The target is adenosine-3'(2'),5'-bisphosphate nucleotidase from Gammaproteobacteria.

Target sequence: MPVLGVVYAPVQNILYSAANKQAWKETCGQRLPIKVSRAEPPVIVISRSHQDDELKEYLSQLGEHQTVAVGSSLKFCLVAEGKAQLYPRFGPTHTWDTAAGHAIAIAAGAHVTDWKGVTLDYSPRESLINPGFRVSIF

Starting minibinder, 68 residues: MSRPRPDAITDVGLFGDGRLIVKYSEDDDTRASEQSYDYVDPDDVIAFAKEQFAETYRELNRRRARRR

Modelled complex:
């Protein structure tokens, strides 16, 4: 289980962090707590570089929503700060793509589960590839 | 020079079993390391990550200041 995470977006100069069940966003020398938030319609954050047929089918079955496309583990951070409510991921990721964002998301009140509803597992193992997953406030 | 390769750290994660995982890039070029420790103080991890991110930020700003 990830217990601490730090994510830095160098172009935007934004730092996200989580420890002790609290999530933070730091910008311009200011550190502010963050938490999930509801929105109507919900905002779905998706990979900028990965848009497969499975994702398109999934989105087509949702009710009214907006989408934003973002690269990297920032997708976890957008859910954590309440700018998005769902991040669906069908394509492969590695543990290093998700561990820090996972910690930040759960500290902010989100859930990080595979498509069977099981929390992503990081126990030592041979393959470091994750199953598909969702980050959600629901 | 277009982009010297800094060892920029973008993601740092700590697991409950003391494993520290570090990712050094965003979307274009992924490098990662995982190191196991018997004990890791969370405050030391946060300080380490902030130190690394601060140096990366200072280096980027120095390079931007020298651009034409």
């Amino acid at each position: 289980m990830p217990v601490l995470g730090v994510v830095y977006a160098p172009v935007q100069n934004i730092l996200y962090s989580a420890a002790n069940k609290q999530a933070w966003k730091e910008t311009c020398g200011q550190r502010l707590p963050i938490k999930v938030s509801r929105a109507e319609p919900p905002v779905i954050v998706i990979s900028r570089s990965h848009q497969d047929d499975e994702l398109k089918e999934y989105l087509s079955q949702l009710g009214e929503h907006q989408t934003v496309a973002v690269g990297s583990s920032l997708k976890f951070c957008l859910v954590a700060e309440g700018k998005a409510q769902l991040y669906p991921r069908f394509g492969p990721t590695h543990t290093w793509d998700t561990a820090a964002g996972h910690a930040i998301a759960i500290a902010a009140g989100a859930h990080v589960t595979d498509w069977k509803g099981v929390t992503l597992d990081y126990s030592p193992r041979e393959s470091l590839i994750n199953p598909g997953f969702r980050v959600s406030i629901f | 020079m277009s982009r010297p390769r800094p060892d920029a750290i973008t993601d740092v994660g700590l697991f409950g079993d003391g494993r520290l995982i570090v990712k050094y890039s965003e979307d274009d070029d992924t490098r990662a390391s995982e190191q196991s420790y018997d004990y890791v103080d969370p405050d030391d991890v946060i300080a380490f990550a902030k130190e690394q991110f601060a140096e990366t930020y200072r280096e980027l700003n120095r390079r931007r200041a020298r651009r034409r």

All structures and outcomes described here are computed predictions, and none is a laboratory measurement.

The first binder mutant is Phe15Ser+Arg19Glu+Thr56Ser+Arg64Gln. Phe15 rests against target Pro2, Ala99 and Tyr122, while Arg19 hydrogen-bonds to the target's Tyr122 backbone and touches its Pro124. Thr56 grazes target Tyr8, and Arg64 makes no lasting contact. If these substitutions are made, predicted binding is much poorer than for the starting design. No reliable pose emerges, plausibly because an aromatic contact and a hydrogen-bond donor disappear together.

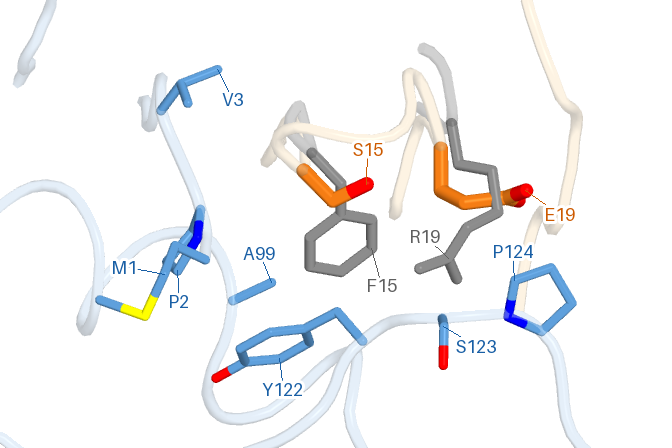
Phe15Ser and Arg19Glu near target Pro2, Ala99, Tyr122 and Pro124, with old side chains gray, new ones orange and target residues blue. The close-ups each come from a single predicted structure, whose polar contacts are dashed; a bond that most other predictions lack is treated as absent in the text.

Glu26Ser+Thr56Tyr changes a second-strand residue with no persistent contact and the helix residue that grazes target Tyr8. The prediction shows essentially no change from the running best, still the starting design. Neither new side chain settles against the target, suggesting that both positions are peripheral.

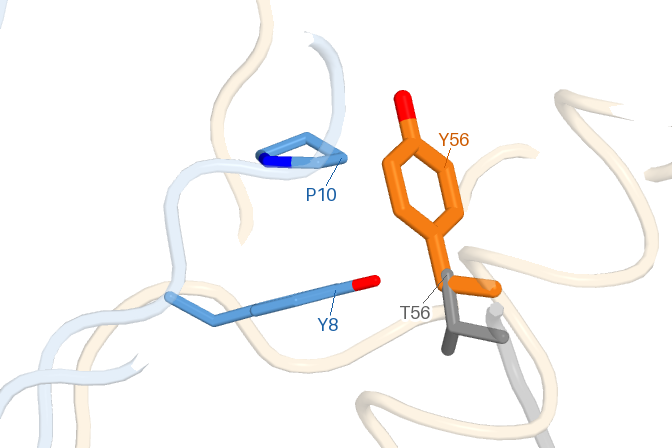
Thr56Tyr with target Tyr8 and Pro10.

In Thr10Ile+Leu14Val+Phe15Tyr+Asp43Ala, three substitutions fall on the binder's first strand. Thr10 pairs through its backbone with target Tyr8, Leu14 does so with target Val3 and Leu4, and Phe15 meets target Pro2, Ala99 and Tyr122. Helical Asp43 has no regular partner. Carrying these substitutions, the modelled complex appears more stable, and the mutant becomes the running best. Backbone pairing persists, Ile10 adds side-chain contact with target Tyr8 and Pro10, and Tyr15 also reaches target Met1. Extra nonpolar contact and valine's preference for strands may help, although no substitution is isolated.

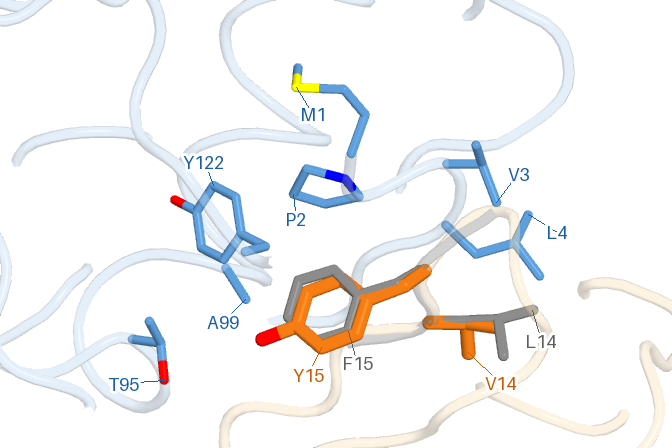
Phe15Tyr and Leu14Val with target Met1 to Leu4, Ala99 and Tyr122.

Asp7Glu+Lys23Glu+Ala32Glu+Ala49Leu replaces the second-strand lysine that lies against target Trp96 and forms a salt bridge with target Asp97. Asp7 and Ala32 brush target Gln12 and Trp96, respectively, and Ala49 sits against target Val6. Predicted affinity is sharply down. Glu23 keeps the tryptophan contact but brings a negative charge close to target Asp97, probably turning attraction into repulsion. Leu49 only skims target Val6, and neighboring helix contacts vanish, which suggests crowding.

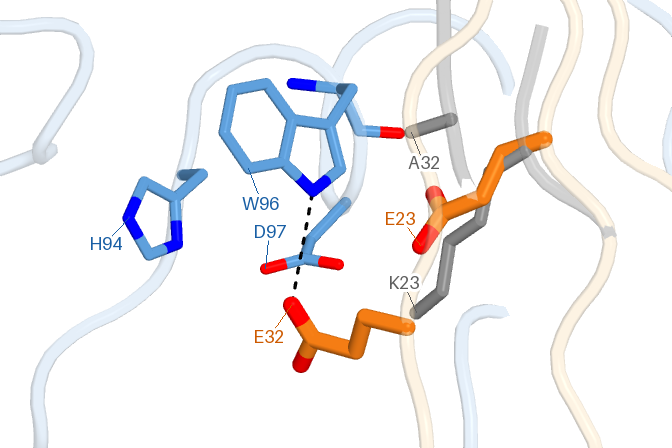
Lys23Glu and Ala32Glu with target His94, Trp96 and Asp97.

Ile9Tyr+Arg19Gln alters a first-strand residue touching target Ala9 and Leu74, along with the arginine that engages target Tyr122 and Pro124. In silico, affinity declines steeply relative to the running best. Tyr9 retains its neighbors and adds target Ser72, but Gln19 disengages and the binder's N-terminal loop loses contacts with target Val11 and Gln12. Glutamine may be too short to stand in for arginine.

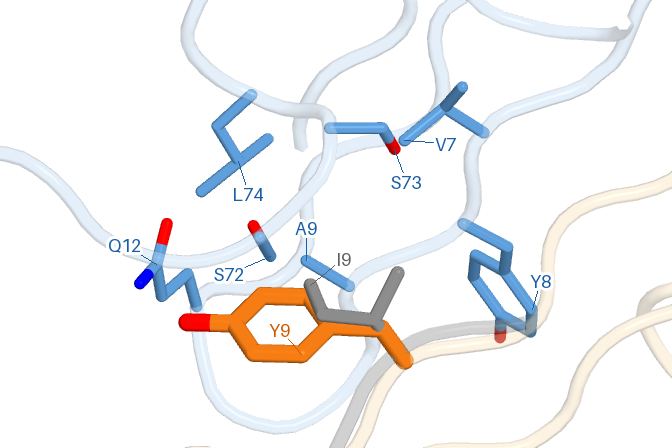
Ile9Tyr with target Ala9, Ser72 and Leu74.

Arg19Met+Lys23His replaces the basic residues that bond to the target's Tyr122 backbone and Asp97 side chain. Introduced into the binder, the pair severely compromises predicted affinity. His23 still touches target Trp96 and hydrogen-bonds to target Asp97, but the salt bridge is gone, and Met19 finds no steady partner. Methionine's inability to donate a side-chain hydrogen bond and histidine's mostly neutral state may both matter.

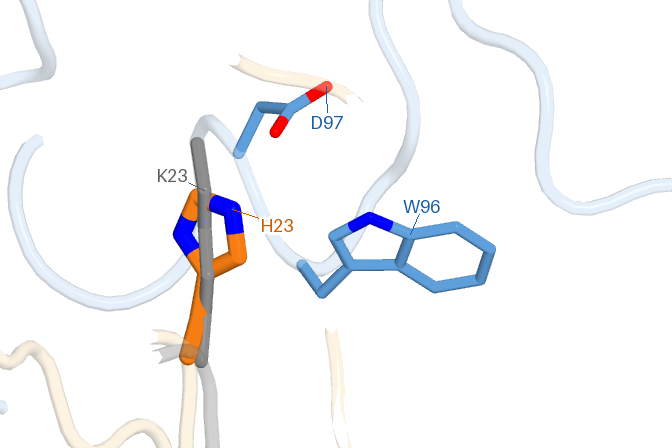
Lys23His with target Trp96 and Asp97.

In Ile10Tyr+Val12Met+Ile46Val+Phe53Tyr, the original strand residues pair with target Tyr8 and Val6. On the helix, Ile46 contacts target Leu15 and Ser17, and Phe53 contacts target Pro10. With these substitutions, binding is expected to be far poorer. The binder cannot be placed with confidence, so contacts offer no explanation, though losing two β-branched residues could unsettle the paired strand.

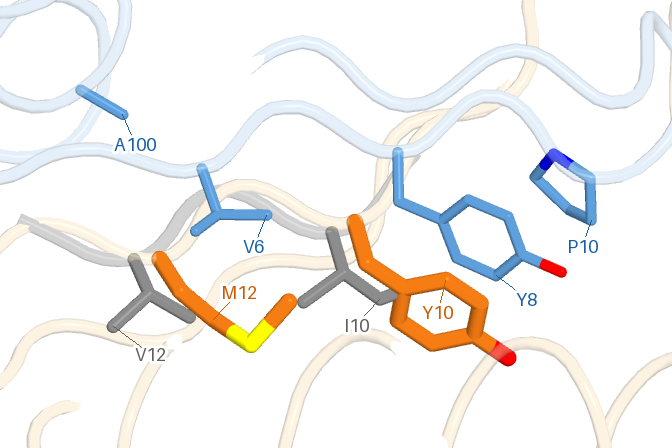
Ile10Tyr and Val12Met with target Val6, Tyr8 and Pro10.

Arg5Phe+Pro6Val+Arg19Met+Lys23Met spans the N-terminal loop and second strand. Arg5 grazes target Val11, the Pro6 backbone hydrogen-bonds to target Gln12, and Arg19 and Lys23 bond to target Tyr122 and Asp97. The computed result is a large regression from the running best. No dependable pose is found. Methionine can reproduce neither polar link of the second strand, a likely cause, although the loop changes may contribute.

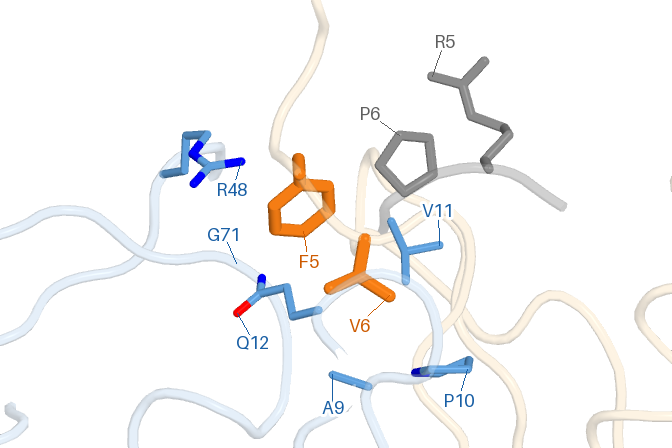
Pro6Val and Arg5Phe with target Val11, Gln12 and Arg48.

Arg5Val+Ile9Met changes the light contact with target Val11 and the residue against target Ala9 and Leu74. The modelled complex appears about as stable as the running best, which is retained. Val5 remains marginal and Met9 adds target Ser72, while binder Pro4 and Pro6 lose contacts. Position 9 seems to accept another aliphatic side chain without clear benefit.

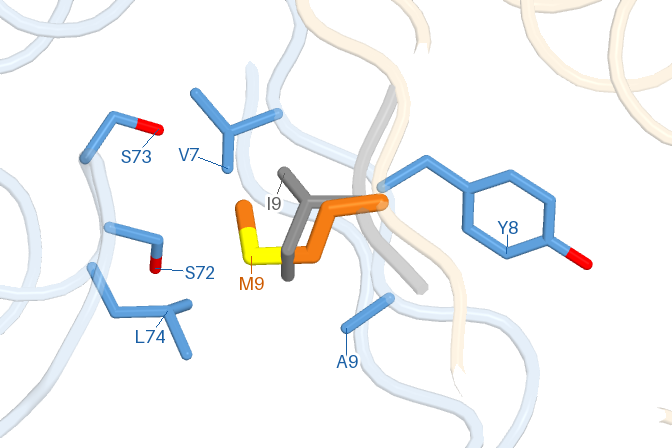
Ile9Met with target Ala9, Ser72 and Leu74.

Arg5Trp+Asp11Ile+Val12Trp+Tyr39Val reaches the middle of the first strand, where Asp11 hydrogen-bonds to target Ser73 and Val12 pairs with target Val6. Loop residues Arg5 and Tyr39 skim target Val11 and Leu4. Computed affinity is far lower, and the complex has no well-defined arrangement. Isoleucine cannot make aspartate's side-chain hydrogen bond, and tryptophan may be too bulky at position 12.

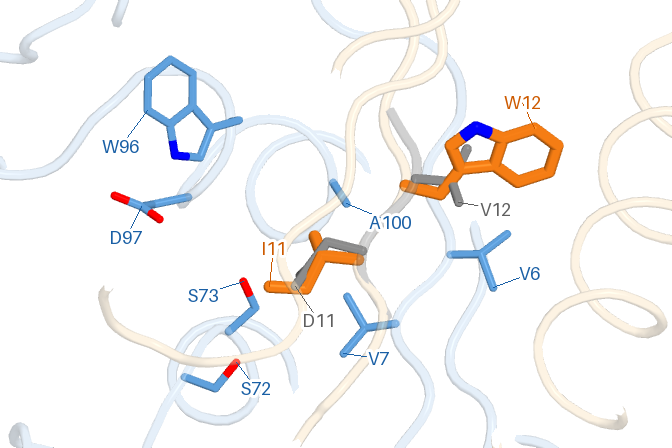
Asp11Ile and Val12Trp with target Val6, Ser73 and Ala100.

Asp11Ser+Arg19Asn shortens and neutralizes the side chains that hydrogen-bond to target Ser73 and Tyr122. In silico, this mutant's affinity falls far below that of the running best. No trustworthy pose results. Both replacements are polar, so reach or charge may be what is missing at one or both sites.

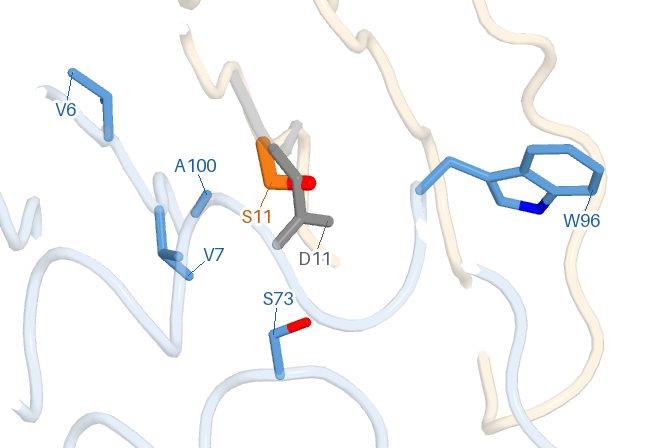
Asp11Ser with target Ser73, Trp96 and Ala100.

Ile9Val+Val14Met+Lys23Arg+Phe53Trp keeps each residue's chemical class. Ile9 touches target Ala9 and Leu74, Val14 target Val3 and Leu4, Lys23 target Trp96 and Asp97, and Phe53 target Pro10. Introduced together, the substitutions reduce predicted affinity. Yet Arg23 keeps the salt bridge and adds a hydrogen bond to the target's Trp96 backbone, Met14 stays paired, and Val9 and Trp53 gain neighbors. The contacts do not explain the decline.

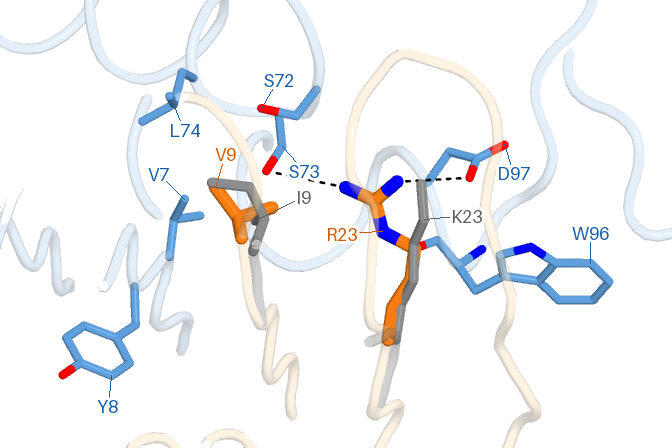
Ile9Val and Lys23Arg with target Ser72, Leu74, Trp96 and Asp97.

Val14Leu+Ile21Val lengthens the side chain against target Leu4 and trims the second-strand residue against target Thr95 and Trp96. If both are changed, predicted binding is comparable, and the running best stays. Leu14 regains side-chain contact with target Val3, while Val21 gives up target Thr95. These small differences may cancel or simply matter little.

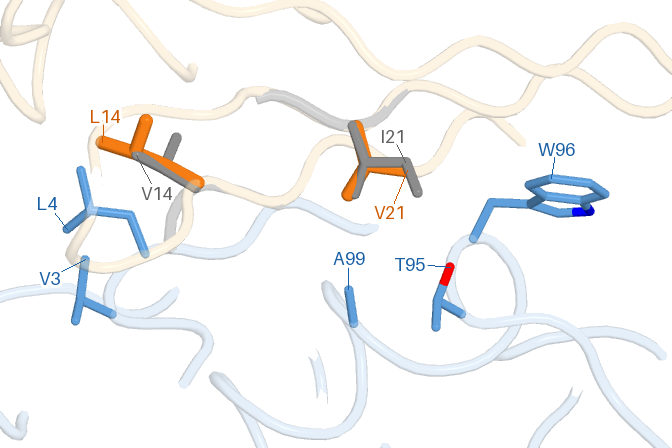
Val14Leu and Ile21Val with target Val3, Leu4, Thr95 and Trp96.

Ile9Gln+Asp17Ala replaces the isoleucine beside target Ala9 and Leu74 and a loop aspartate that brushes target Pro124. The prediction is a large improvement, and this mutant becomes the running best. Gln9 lies against target Val7 and hydrogen-bonds to target Ser72 and Ser73, whereas Ala17 makes no lasting contact. Binder Tyr15 also exchanges some packing for a hydrogen bond to target Ser123. The glutamine amide probably suits the serines better than a hydrocarbon does, although removing Asp17 may contribute.

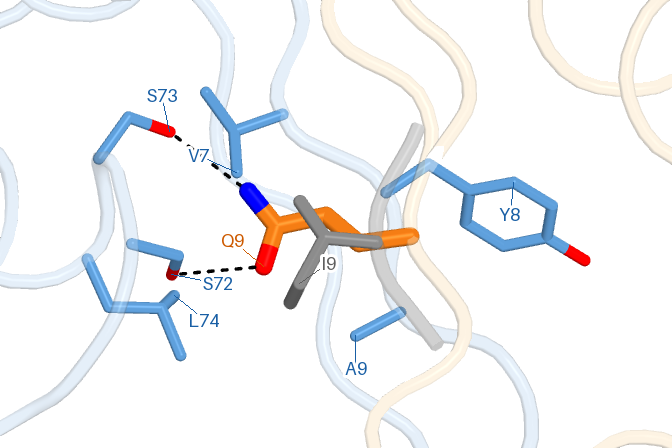
Ile9Gln with target Val7, Ser72, Ser73 and Leu74.

Pro4Tyr+Ala8Gln enlarges two loop residues: Pro4 rests on target Val11, and Ala8 skims target Tyr8, Ala9 and Pro10. Carrying both substitutions, the modelled complex appears much less stable than the running best. Tyr4 keeps the valine contact and Gln8 stays marginal, but Pro6 leaves target Val11 and Arg19 loses its hydrogen bond to target Tyr122. Removing a proline may loosen the loop, though local contacts hardly account for so large a drop.

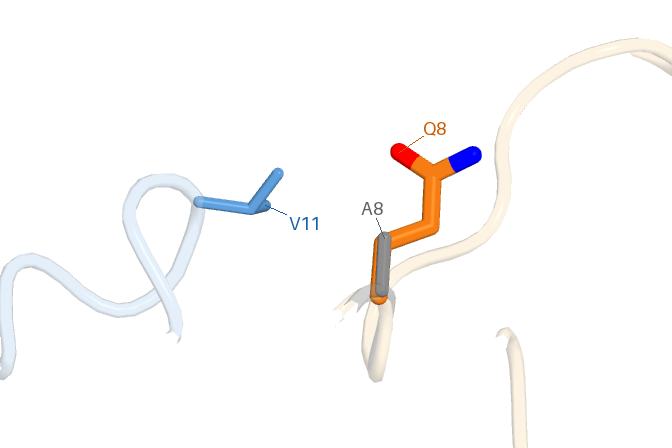
Ala8Gln with target Val11.

Tyr15Phe+Pro42Leu alters the tyrosine that touches target Met1 and Tyr122 and hydrogen-bonds to target Ser123, plus a helix proline against target Leu4. Predicted affinity is up, making this the running best. Phe15 gives up the hydrogen bond but contacts target Met1, Pro2, Ala99 and Tyr122. Leu42 extends from target Leu4 to target Ser17, Ala18 and Ala19. Broader nonpolar packing is the likely reason, with each substitution's share unresolved.

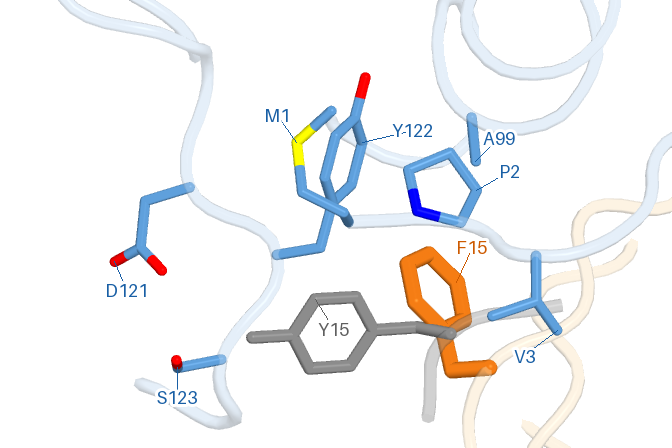
Tyr15Phe with target Met1, Pro2, Ala99, Tyr122 and Ser123.

Gly13Ala+Phe15Ser changes a first-strand glycine lightly touching target Leu4, Ala99 and Ala100, and the ring lodged among target Met1, Pro2, Ala99 and Tyr122. In silico, affinity declines relative to the running best. Ala13 fits against both target alanines, but Ser15 makes only glancing contacts, and Arg19 loses its hydrogen bond. An added methyl group probably cannot make up for the missing ring.

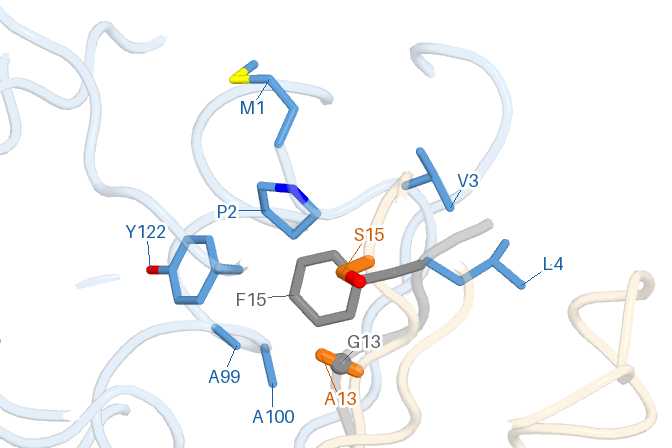
Phe15Ser and Gly13Ala with target Pro2, Ala99, Ala100 and Tyr122.

Pro6Ser+Gly13Trp+Val14Leu+Ile21Tyr changes the same glycine and three other residues. Pro6 contacts target Val11 and Gln12, Val14 target Val3 and Leu4, and Ile21 target Thr95, Trp96 and Ala99. Introduced into the binder, the set greatly weakens predicted affinity. Ser6 and Leu14 keep their backbone hydrogen bonds, and Trp13 covers target Trp96, Ala99 and Ala100, but Tyr21 and Arg19 lose their contacts. The added bulk may push the second strand away from the target.

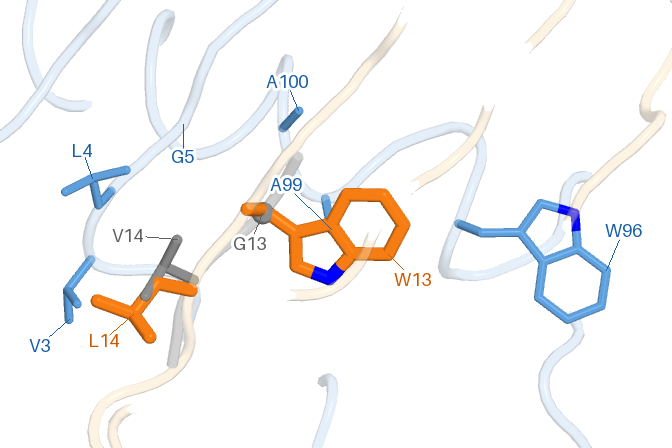
Val14Leu and Gly13Trp with target Val3, Leu4, Trp96, Ala99 and Ala100.

The best design overall is the Tyr15Phe+Pro42Leu mutant. Because it restores the original Phe15, it differs from the start by Ile9Gln+Thr10Ile+Leu14Val+Asp17Ala+Pro42Leu+Asp43Ala. It is predicted to bind far better than the starting design, with a confidently modelled interface.

Final sequence: MSRPRPDAQIDVGVFGAGRLIVKYSEDDDTRASEQSYDYVDLADVIAFAKEQFAETYRELNRRRARRR

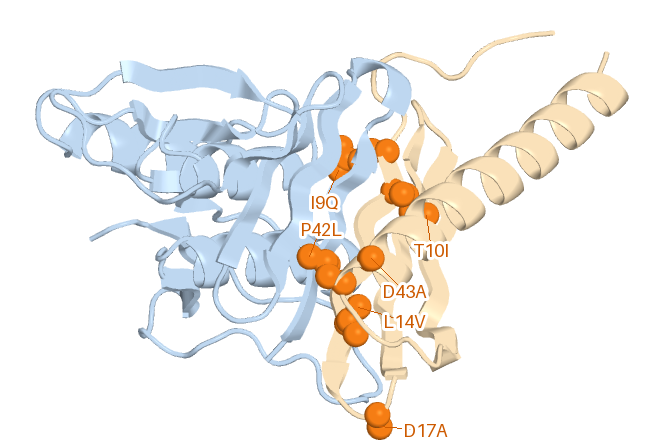
The final complex, with the target pale blue, the binder pale orange and side chains that differ from the start as orange spheres.

The predictions favor a binder strand whose positions 10, 12 and 14 pair through the backbone with the target segment from Val3 to Tyr8. Isoleucine at 10, valine at 12, and valine or leucine at 14 suit this role. The same strand offers polar side chains where the target has serines: Gln9 to target Ser72 and Ser73, and Asp11 to target Ser73. An aromatic ring at 15, phenylalanine in the best design, lies against target Pro2, Ala99 and Tyr122.

On the second strand, favored designs keep Arg19 for the target's Tyr122 backbone, a branched aliphatic residue at 21 for target Trp96, and Lys23 for target Asp97. Every mutant replacing Arg19 fares far worse, although none changes it alone. The binder's helix adds nonpolar cover, with Leu42 on target Leu4 and Ser17 to Ala19, Val45 and Ala49 on target Val6, Ile46 on target Leu15, and Phe53 on target Tyr8 and Pro10.

As far as combined substitutions can show, the predictions disfavor serine at 15, an acid at 23, loss of Asp11, and large side chains at 12 or 13. Additional contacts alone do not ensure better predicted binding. The favored designs add packing or matched hydrogen bonds while preserving the strand pairing and the polar links of Asp11, Arg19 and Lys23.